The target is prolyl endopeptidase from an unclassified Psychrobacter, possibly just one domain of it.

Target sequence: MKFRYARHTNNLDTIIDFYQKIIGLEKLGGFKDHNGYDGVFLGFPDQDWHMEFTYSADKANHHPDRDDLIVFYLDIEEEIKTVIERAKQADILPITSQNPYWNENGIELTDPDGFGVILTVNSLK

Starting binder sequence: NNYKKKFSELFKELVEVARSLKKGENIEENVKKLIEILEKMIEVLKEYKSLPKARRIYRLLNSFKEGVENKGLDASKIVEPYIKKLKELQ

Predicted starting complex, target first:
Amino acid sequence: MKFRYARHTNNLDTIIDFYQKIIGLEKLGGFKDHNGYDGVFLGFPDQDWHMEFTYSADKANHHPDRDDLIVFYLDIEEEIKTVIERAKQADILPITSQNPYWNENGIELTDPDGFGVILTVNSLK
Amino acid sequence: NNYKKKFSELFKELVEVARSLKKGENIEENVKKLIEILEKMIEVLKEYKSLPKARRIYRLLNSFKEGVENKGLDASKIVEPYIKKLKELQ
């Protein structure tokens, strides 16, 4: 099974910078003016998942809940520390998670559209 | 298999430099050596990052190099976790 997370945004460049330069995803491709949409694909080559972000004349109208989370699993805690340093240099600081589980088991950043992004080393079990 | 031998030789070098760094010996010189070795290891894997295991190691090496280059992080404290994980993934 393949997985795509697709979301509309009002600032494609700012979203690309966050997920590529701070989270560390790779740009896998993109498109311009495909039926009025510009888009980008972010993730890793040969993974069964990726993210798609789109932009168009119709604005996104997001109202994320504090518990609406994107969770990235990293290999070791030191990788999380490296992401935090990237974020800090861009004036993005971790926040206290609404769910106390994540305050003990990861860190939460807020992406440019207001969605929570978790970095953790815990496996899905 | 030539890349695995080259990578293994670089990994041995990495472990020796990391050990000297942990002892506090020639910190600035050993940080520079560590970055140079990591750059060489990254280059070895660059052509093979389409392979799932090599790609996972490639990302970990880039994170390691970035952590060592960042003056906000103490290189002597991060080298052991990275080396341990690199050894496990090989």
């Amino acid at each position: 099974m393949k997985f795509r997370y697709a979301r509309h945004t009002n600032n494609l460049d700012t979203i690309i910078d966050f997920y590529q330069k701070i989270i560390g995803l790779e740009k896998l491709g993109g498109f311009k003016d495909h039926n009025g949409y510009d888009g980008v694909f972010l993730g890793f080559p040969d993974q069964d998942w990726h993210m798609e972000f789109t932009y168009s004349a119709d604005k996104a109208n997001h109202h994320p809940d504090r518990d609406d989370l994107i969770v990235f699993y990293l290999d070791i805690e030191e990788e999380i520390k490296t992401v935090i340093e990237r974020a800090k240099q861009a004036d993005i600081l971790p926040i206290t998670s609404q769910n106390p589980y994540w305050n003990e088991n990861g860190i939460e950043l807020t992406d440019p559209d207001g969605f929570g992004v978790i970095l953790t080393v815990n496996s899905l079990k | 298999n030539n890349y695995k031998k080259k990578f293994s030789e670089l990994f041995k070098e990495l472990v020796e430099v990391a050990r000297s760094l942990k002892k506090g010996e020639n910190i600035e010189e050993n940080v520079k050596k560590l970055i140079e070795i990591l750059e060489k290891m990254i280059e070895v894997l660059k052509e093979y990052k389409s392979l799932p295991k090599a790609r996972r190691i490639y990302r970990l090496l880039n994170s390691f190099k970035e952590g060592v280059e960042n003056k906000g992080l103490d290189a002597s404290k991060i080298v052991e976790p990275y080396i341990k994980k690199l050894k496990e993934l090989q």

All structures and binding effects here are computed by a model, not measured.

What does p.Tyr82Arg, in helix 4 of the starting binder, do?

Result: The predicted effect is strongly negative. Tyr82 lies against target Ile76 and Glu78, but with arginine the model cannot place the binder reliably. A flexible, charged chain seems a poor substitute for the ring, even beside an acidic residue.

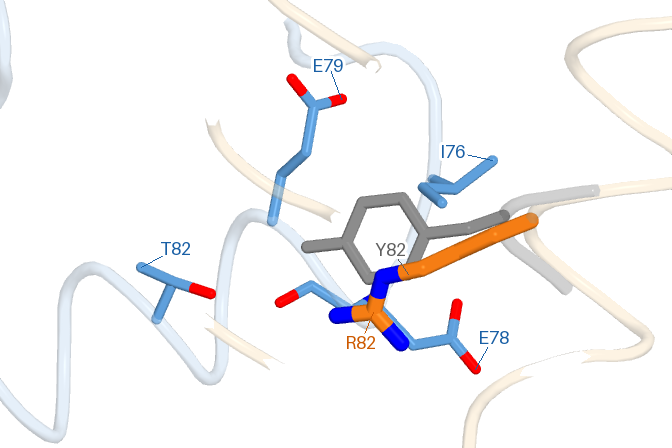
p.Tyr82Arg near target Ile76, Glu78 and Glu79, with the old side chain gray, the new one orange and target residues blue. Throughout, dashed lines are the polar contacts of just the one model drawn; the description keeps to bonds found in a majority of the models.

How do p.Arg55Lys, p.Arg56Pro and p.Arg59Met fare together in helix 3?

Result: This candidate is inferior by the score, and its placement is uncertain. Arg55 and Arg59 rest on target Pro45 and Phe44, while Arg56 forms a salt bridge with target Asp75. Proline cannot make that bridge and tends to disrupt helices, but no single edit can be blamed.

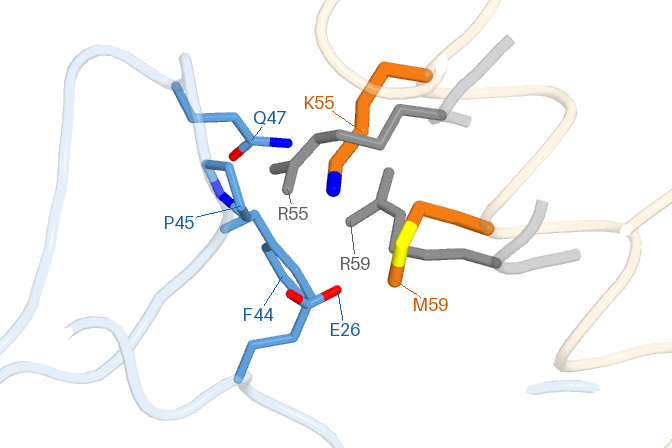
p.Arg55Lys and p.Arg59Met near target Glu26, Phe44 and Pro45.

What follows from p.Asn70Phe, also in helix 3?

Result: A predicted gain makes this candidate the current lead. Asparagine touches only Glu85 on the target, whereas phenylalanine spans Thr82, Glu85 and Gln89, probably covering more of that helix. Binder Tyr82 also gains a hydrogen bond to the target's Glu78 backbone, while binder Leu73 leaves Glu85.

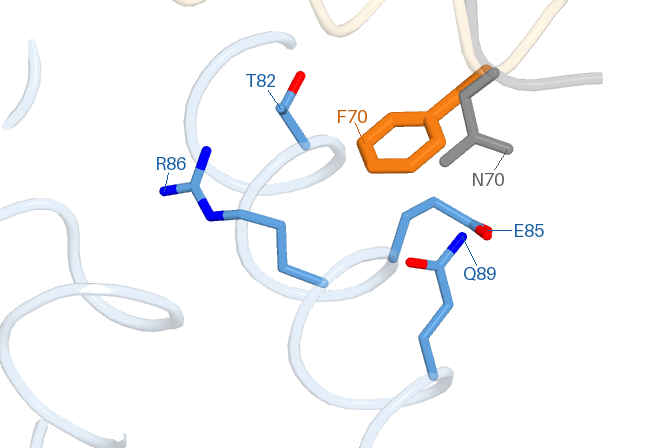
p.Asn70Phe near target Thr82, Glu85, Arg86 and Gln89.

How does the current lead respond to the loop edit p.Leu51Glu?

Result: The predicted effect is neutral, and the edit is dropped. Neither side chain holds a steady target contact. Binder Arg55 trades a salt bridge with target Glu26 for contacts with Gln47 and the Pro45 backbone.

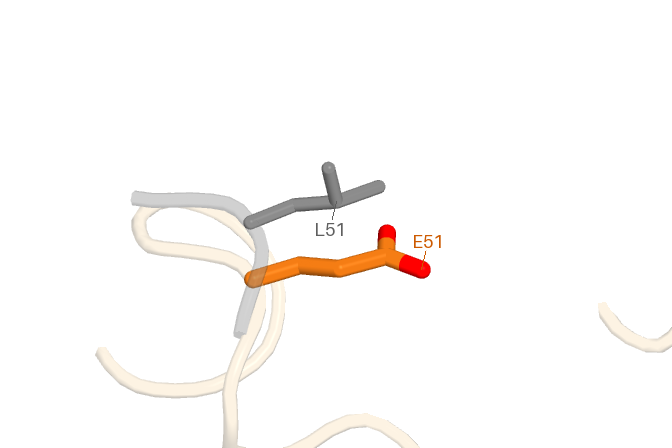
p.Leu51Glu, with no target residue near enough to draw.

What about p.Val79Leu in helix 4?

Result: The score is essentially unchanged, and valine stays. Neither hydrophobic residue engages the target consistently, so the extra carbon probably has little to contribute.

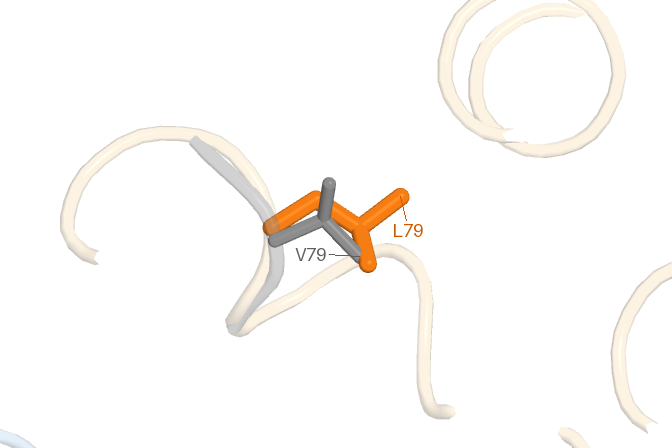
p.Val79Leu, with no target residue in range.

What happens with p.Leu60Ile in helix 3?

Result: Predicted binding is about the same, so leucine remains. Leucine touches target Ile76 and Glu79, and isoleucine only Glu79. Binder Arg59 meanwhile leaves target Phe44 and pairs with Glu79, and these changes may offset each other.

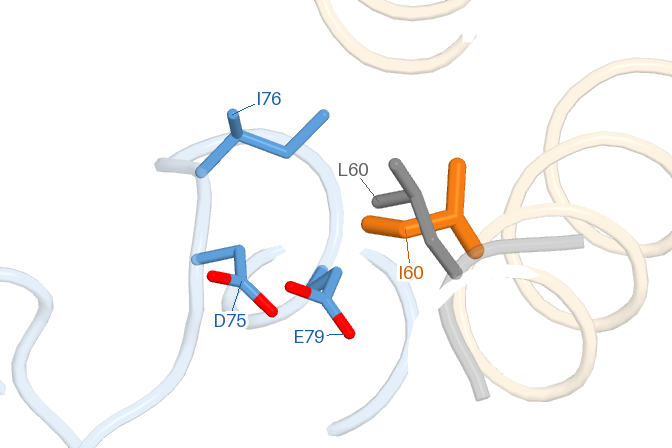
p.Leu60Ile near target Asp75, Ile76 and Glu79.

What comes of combining p.Lys32Glu and p.Glu47Lys in helix 2 with p.Glu69Lys in helix 3?

Result: The candidate is expected to be a stronger binder and becomes the current lead. None of these positions contacts the target steadily, before or after. Elsewhere, binder Lys49 and Arg59 gain salt bridges to target Asp46 and Glu79, while Arg55 loses its bridge to Glu26 and Leu60 loses its packing. The added net positive charge may suit this acidic surface, but the edits cannot be credited separately.

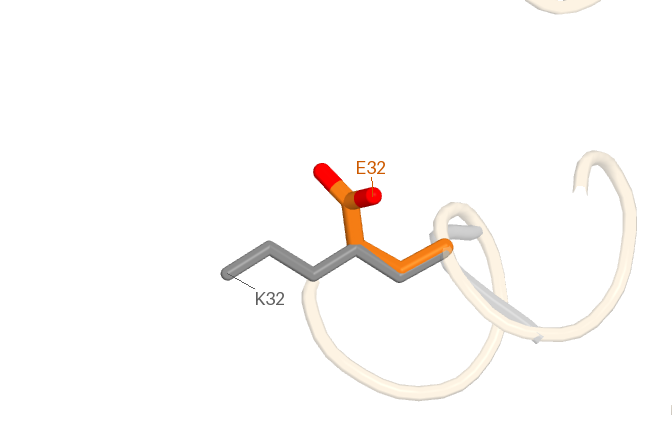
p.Lys32Glu, with the old binder overlaid on the new pose and no target residue in range.

How does p.Ser63Asn in helix 3 compare?

Result: The predicted loss is large. Ser63 sits against target Glu79 and hydrogen-bonds to it, whereas asparagine leaves no dependable pose. Polarity alone seems insufficient, and serine's small size and short reach probably matter.

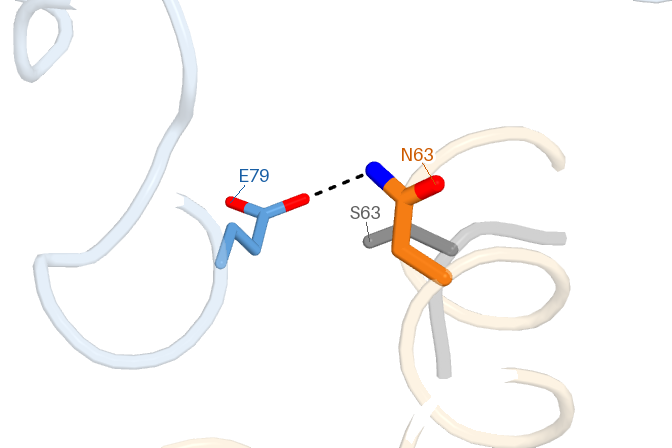
p.Ser63Asn beside target Glu79.

What if p.Ser63Arg, p.Lys69Glu and p.Phe70Arg are made together?

Result: A much weaker binder is expected, with no reliable placement. The edits remove the serine that bonds to target Glu79 and the ring covering target Thr82, Glu85, Arg86 and Gln89. They also reverse the charge at binder position 69, away from the interface. Their separate effects are unknown.

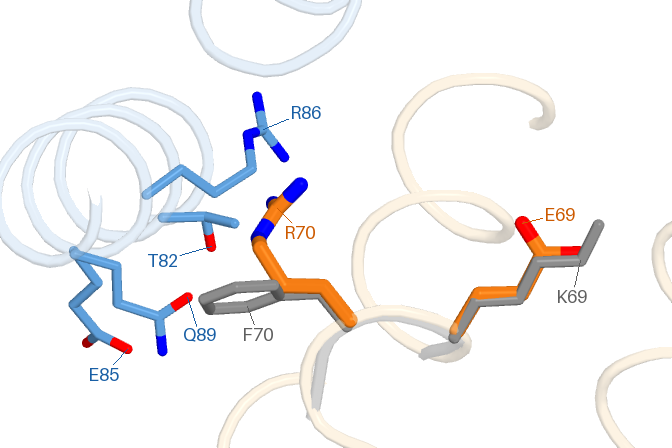
p.Phe70Arg and p.Lys69Glu, overlaid on the earlier pose, with target Thr82, Glu85, Arg86 and Gln89.

What does p.Phe70Glu do by itself?

Result: The predicted effect is negative. The ring's broad contact shrinks to target Glu85 alone, where like charges now meet and probably repel. The binder shifts, and its Lys49 switches from target Asp46 to Glu26.

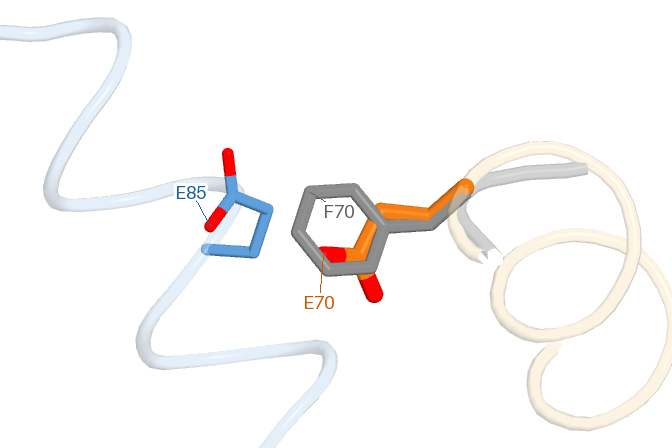
p.Phe70Glu beside target Glu85, with the old binder overlaid on the new pose.

How does p.Leu60Met fare?

Result: It is inferior by the score. In the current lead, Leu60 only grazes target Asp75 and Glu79, while the more flexible methionine settles against Asp75 and Ile76. Binder Arg55 gains a backbone hydrogen bond to target Asp46 and Arg59 leaves Phe44. That departure also occurs with isoleucine, so the contacts do not clearly explain the loss.

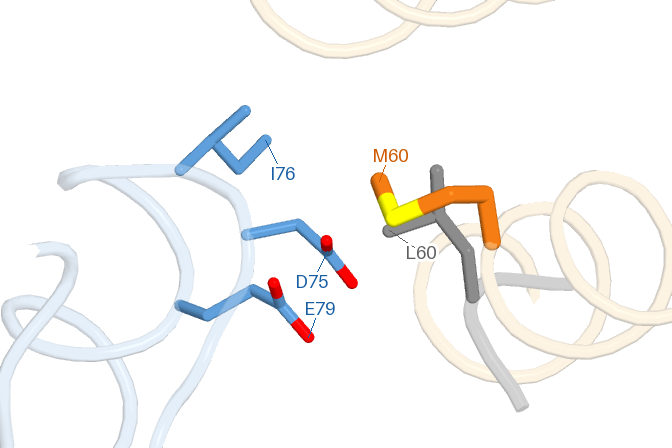
p.Leu60Met near target Asp75, Ile76 and Glu79.

What is the joint effect of p.Ser63Leu, p.Phe70Arg and p.Tyr82Phe?

Result: There is a large predicted loss, and the model finds no convincing pose. Three contact points change at once: Ser63 on target Glu79, Phe70 on the helix around Glu85, and Tyr82 on Ile76 and Glu79. This candidate alone cannot show which matters most.

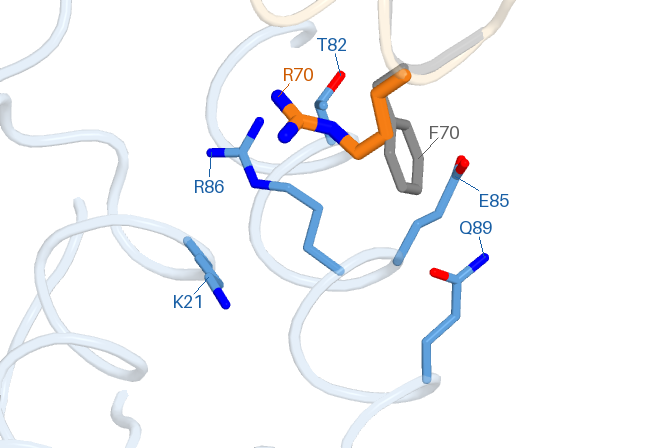
p.Phe70Arg, overlaid on the earlier pose, near target Thr82, Glu85, Arg86 and Gln89.

What does p.Glu66Leu in helix 3 bring?

Result: The predicted effect is positive, and this candidate becomes the current lead. Glu66 pairs with target Arg86 in the starting design but has no steady contact by this stage. Leucine rests against Arg86, plausibly on its hydrocarbon stem, and removes a negative charge near an acidic surface. Binder Tyr58 and Arg55 gain hydrogen bonds to target Glu26 and the Asp46 backbone, respectively, although Phe70 leaves Thr82.

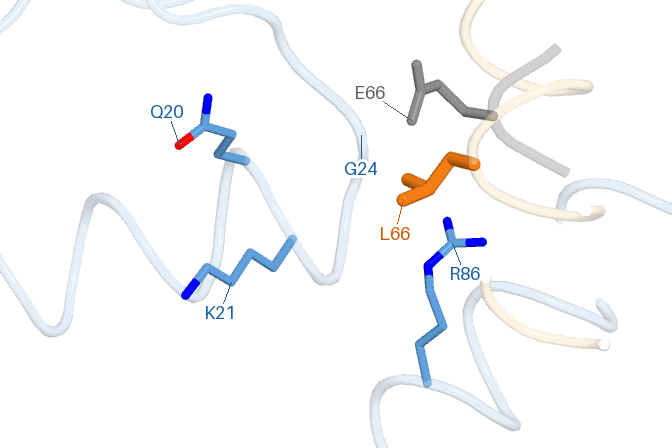
p.Glu66Leu near target Gln20, Lys21, Gly24 and Arg86.

How does p.Ile78Tyr in helix 4 perform?

Result: A weaker binder is expected. Both side chains lie against target Glu78, so the larger ring finds no new partner. Binder Leu60 gains contact with target Glu79, and the contacts leave the loss unexplained.

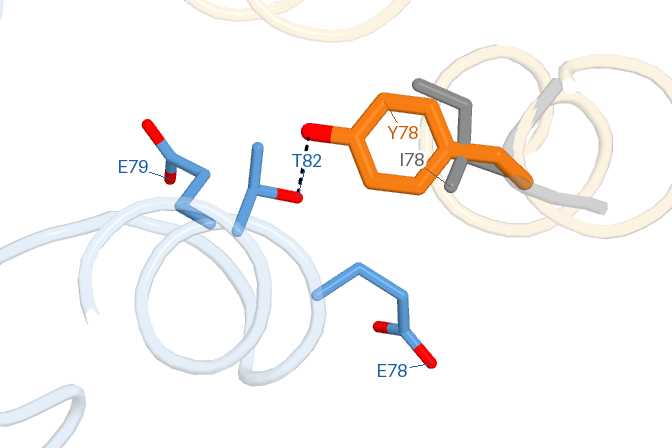
p.Ile78Tyr near target Glu78, Glu79 and Thr82.

What happens with p.Pro81Met in the same helix?

Result: The edit brings a predicted loss. Methionine touches target Glu78 as proline does, but binder Ile78 and Tyr82 both lose that residue. The longer side chain may hold its neighbors away.

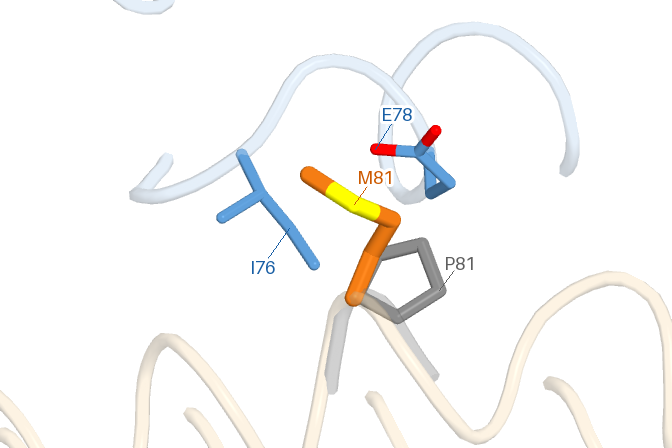
p.Pro81Met near target Ile76 and Glu78.

And with p.Pro81Leu?

Result: This candidate is far inferior by the score. Leucine also reaches target Glu78, and binder Tyr82 again loses it. Both edits suggest that compact proline lets the ring sit properly, though the contacts do not show why leucine costs more.

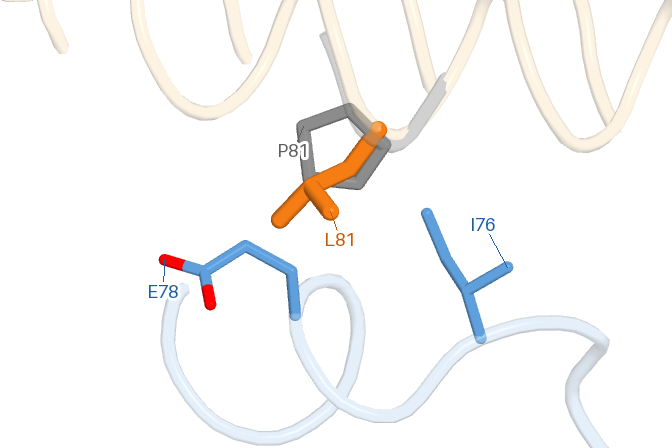
p.Pro81Leu near target Ile76 and Glu78.

What is the effect of p.Tyr58Trp in helix 3?

Result: It is predicted to be negative. Tyr58 lies against target Glu26 and Pro45 and hydrogen-bonds to Glu26. Tryptophan keeps only Pro45, suggesting that a bigger ring cannot make up for a well-placed hydroxyl.

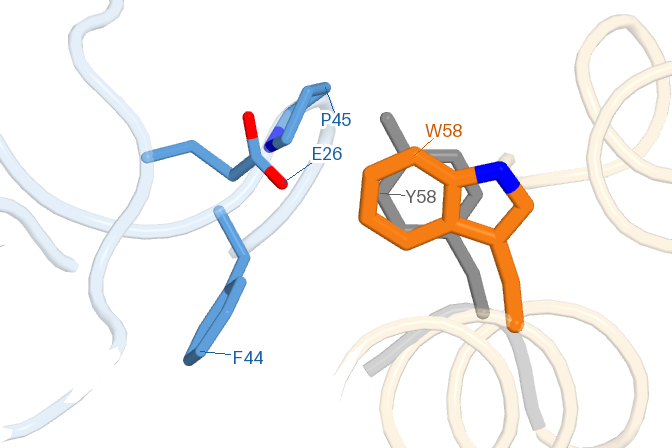
p.Tyr58Trp near target Glu26, Phe44 and Pro45.

What does p.Tyr82Phe do alone?

Result: The predicted loss is large. Tyr82 covers target Ile76, Glu78 and Glu79, yet removing just its hydroxyl leaves no trustworthy pose. The hydrogen bond to the Glu78 backbone seen earlier could explain this, although it is not a steady contact in the current lead.

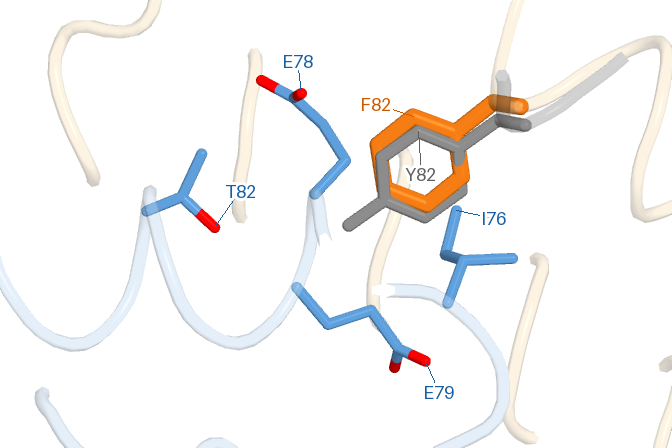
p.Tyr82Phe, overlaid on the earlier pose, near target Ile76, Glu78 and Glu79.

How does p.Ser63Tyr compare with the current lead?

Result: It is expected to be a weaker binder. Tyrosine reaches target Gly24, Phe44, Leu74 and Glu79 and hydrogen-bonds to the Ile23 backbone, but gives up serine's bond to Glu79. The wider contact apparently does not compensate. Since the smaller asparagine fares worse, size alone cannot explain this position.

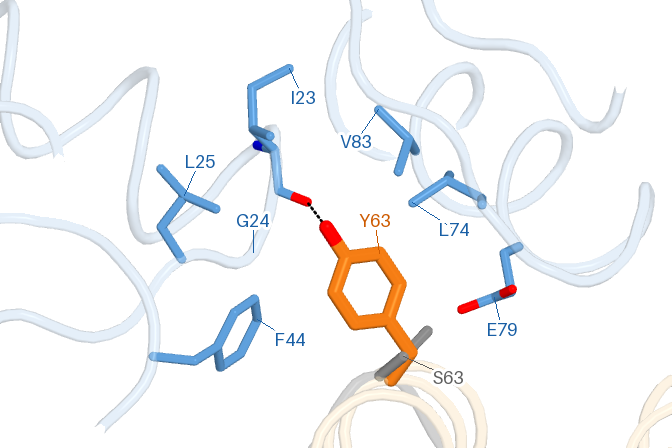
p.Ser63Tyr near target Ile23, Gly24, Phe44, Leu74 and Glu79.

The best design overall carries p.Lys32Glu, p.Glu47Lys, p.Glu66Leu, p.Glu69Lys and p.Asn70Phe. It is far superior to the start by the score, and its interface is predicted with confidence.

Final binder sequence: NNYKKKFSELFKELVEVARSLKKGENIEENVEKLIEILEKMIEVLKKYKSLPKARRIYRLLNSFKLGVKFKGLDASKIVEPYIKKLKELQ

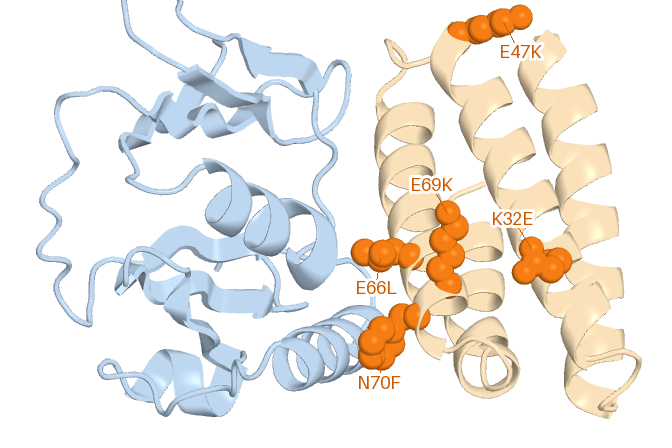
The final complex, with the target pale blue, the binder pale orange and side chains that differ from the start as orange spheres.

The predictions favor a binder that meets target Ile76, Glu78 and Glu79 precisely. That means serine at binder position 63 to hydrogen-bond with Glu79, tyrosine with its hydroxyl at 82, and compact proline at 81 alongside isoleucine at 78. Tyrosine is also preferred at 58, where it bonds to target Glu26. Against the target helix bearing Glu85, Arg86 and Gln89, they favor nonpolar side chains: leucine at 66 and phenylalanine at 70.

Positive binder residues complete the modelled interface, with Lys49 pairing with target Asp46, Arg56 with Asp75, Arg59 with Asp75 and Glu79, and Lys71 with Glu85. The predictions argue against an acid at binder position 70, extra bulk at 58, 78 or 81, methionine at 60, and replacing Ser63 or Tyr82, even with a close chemical relative.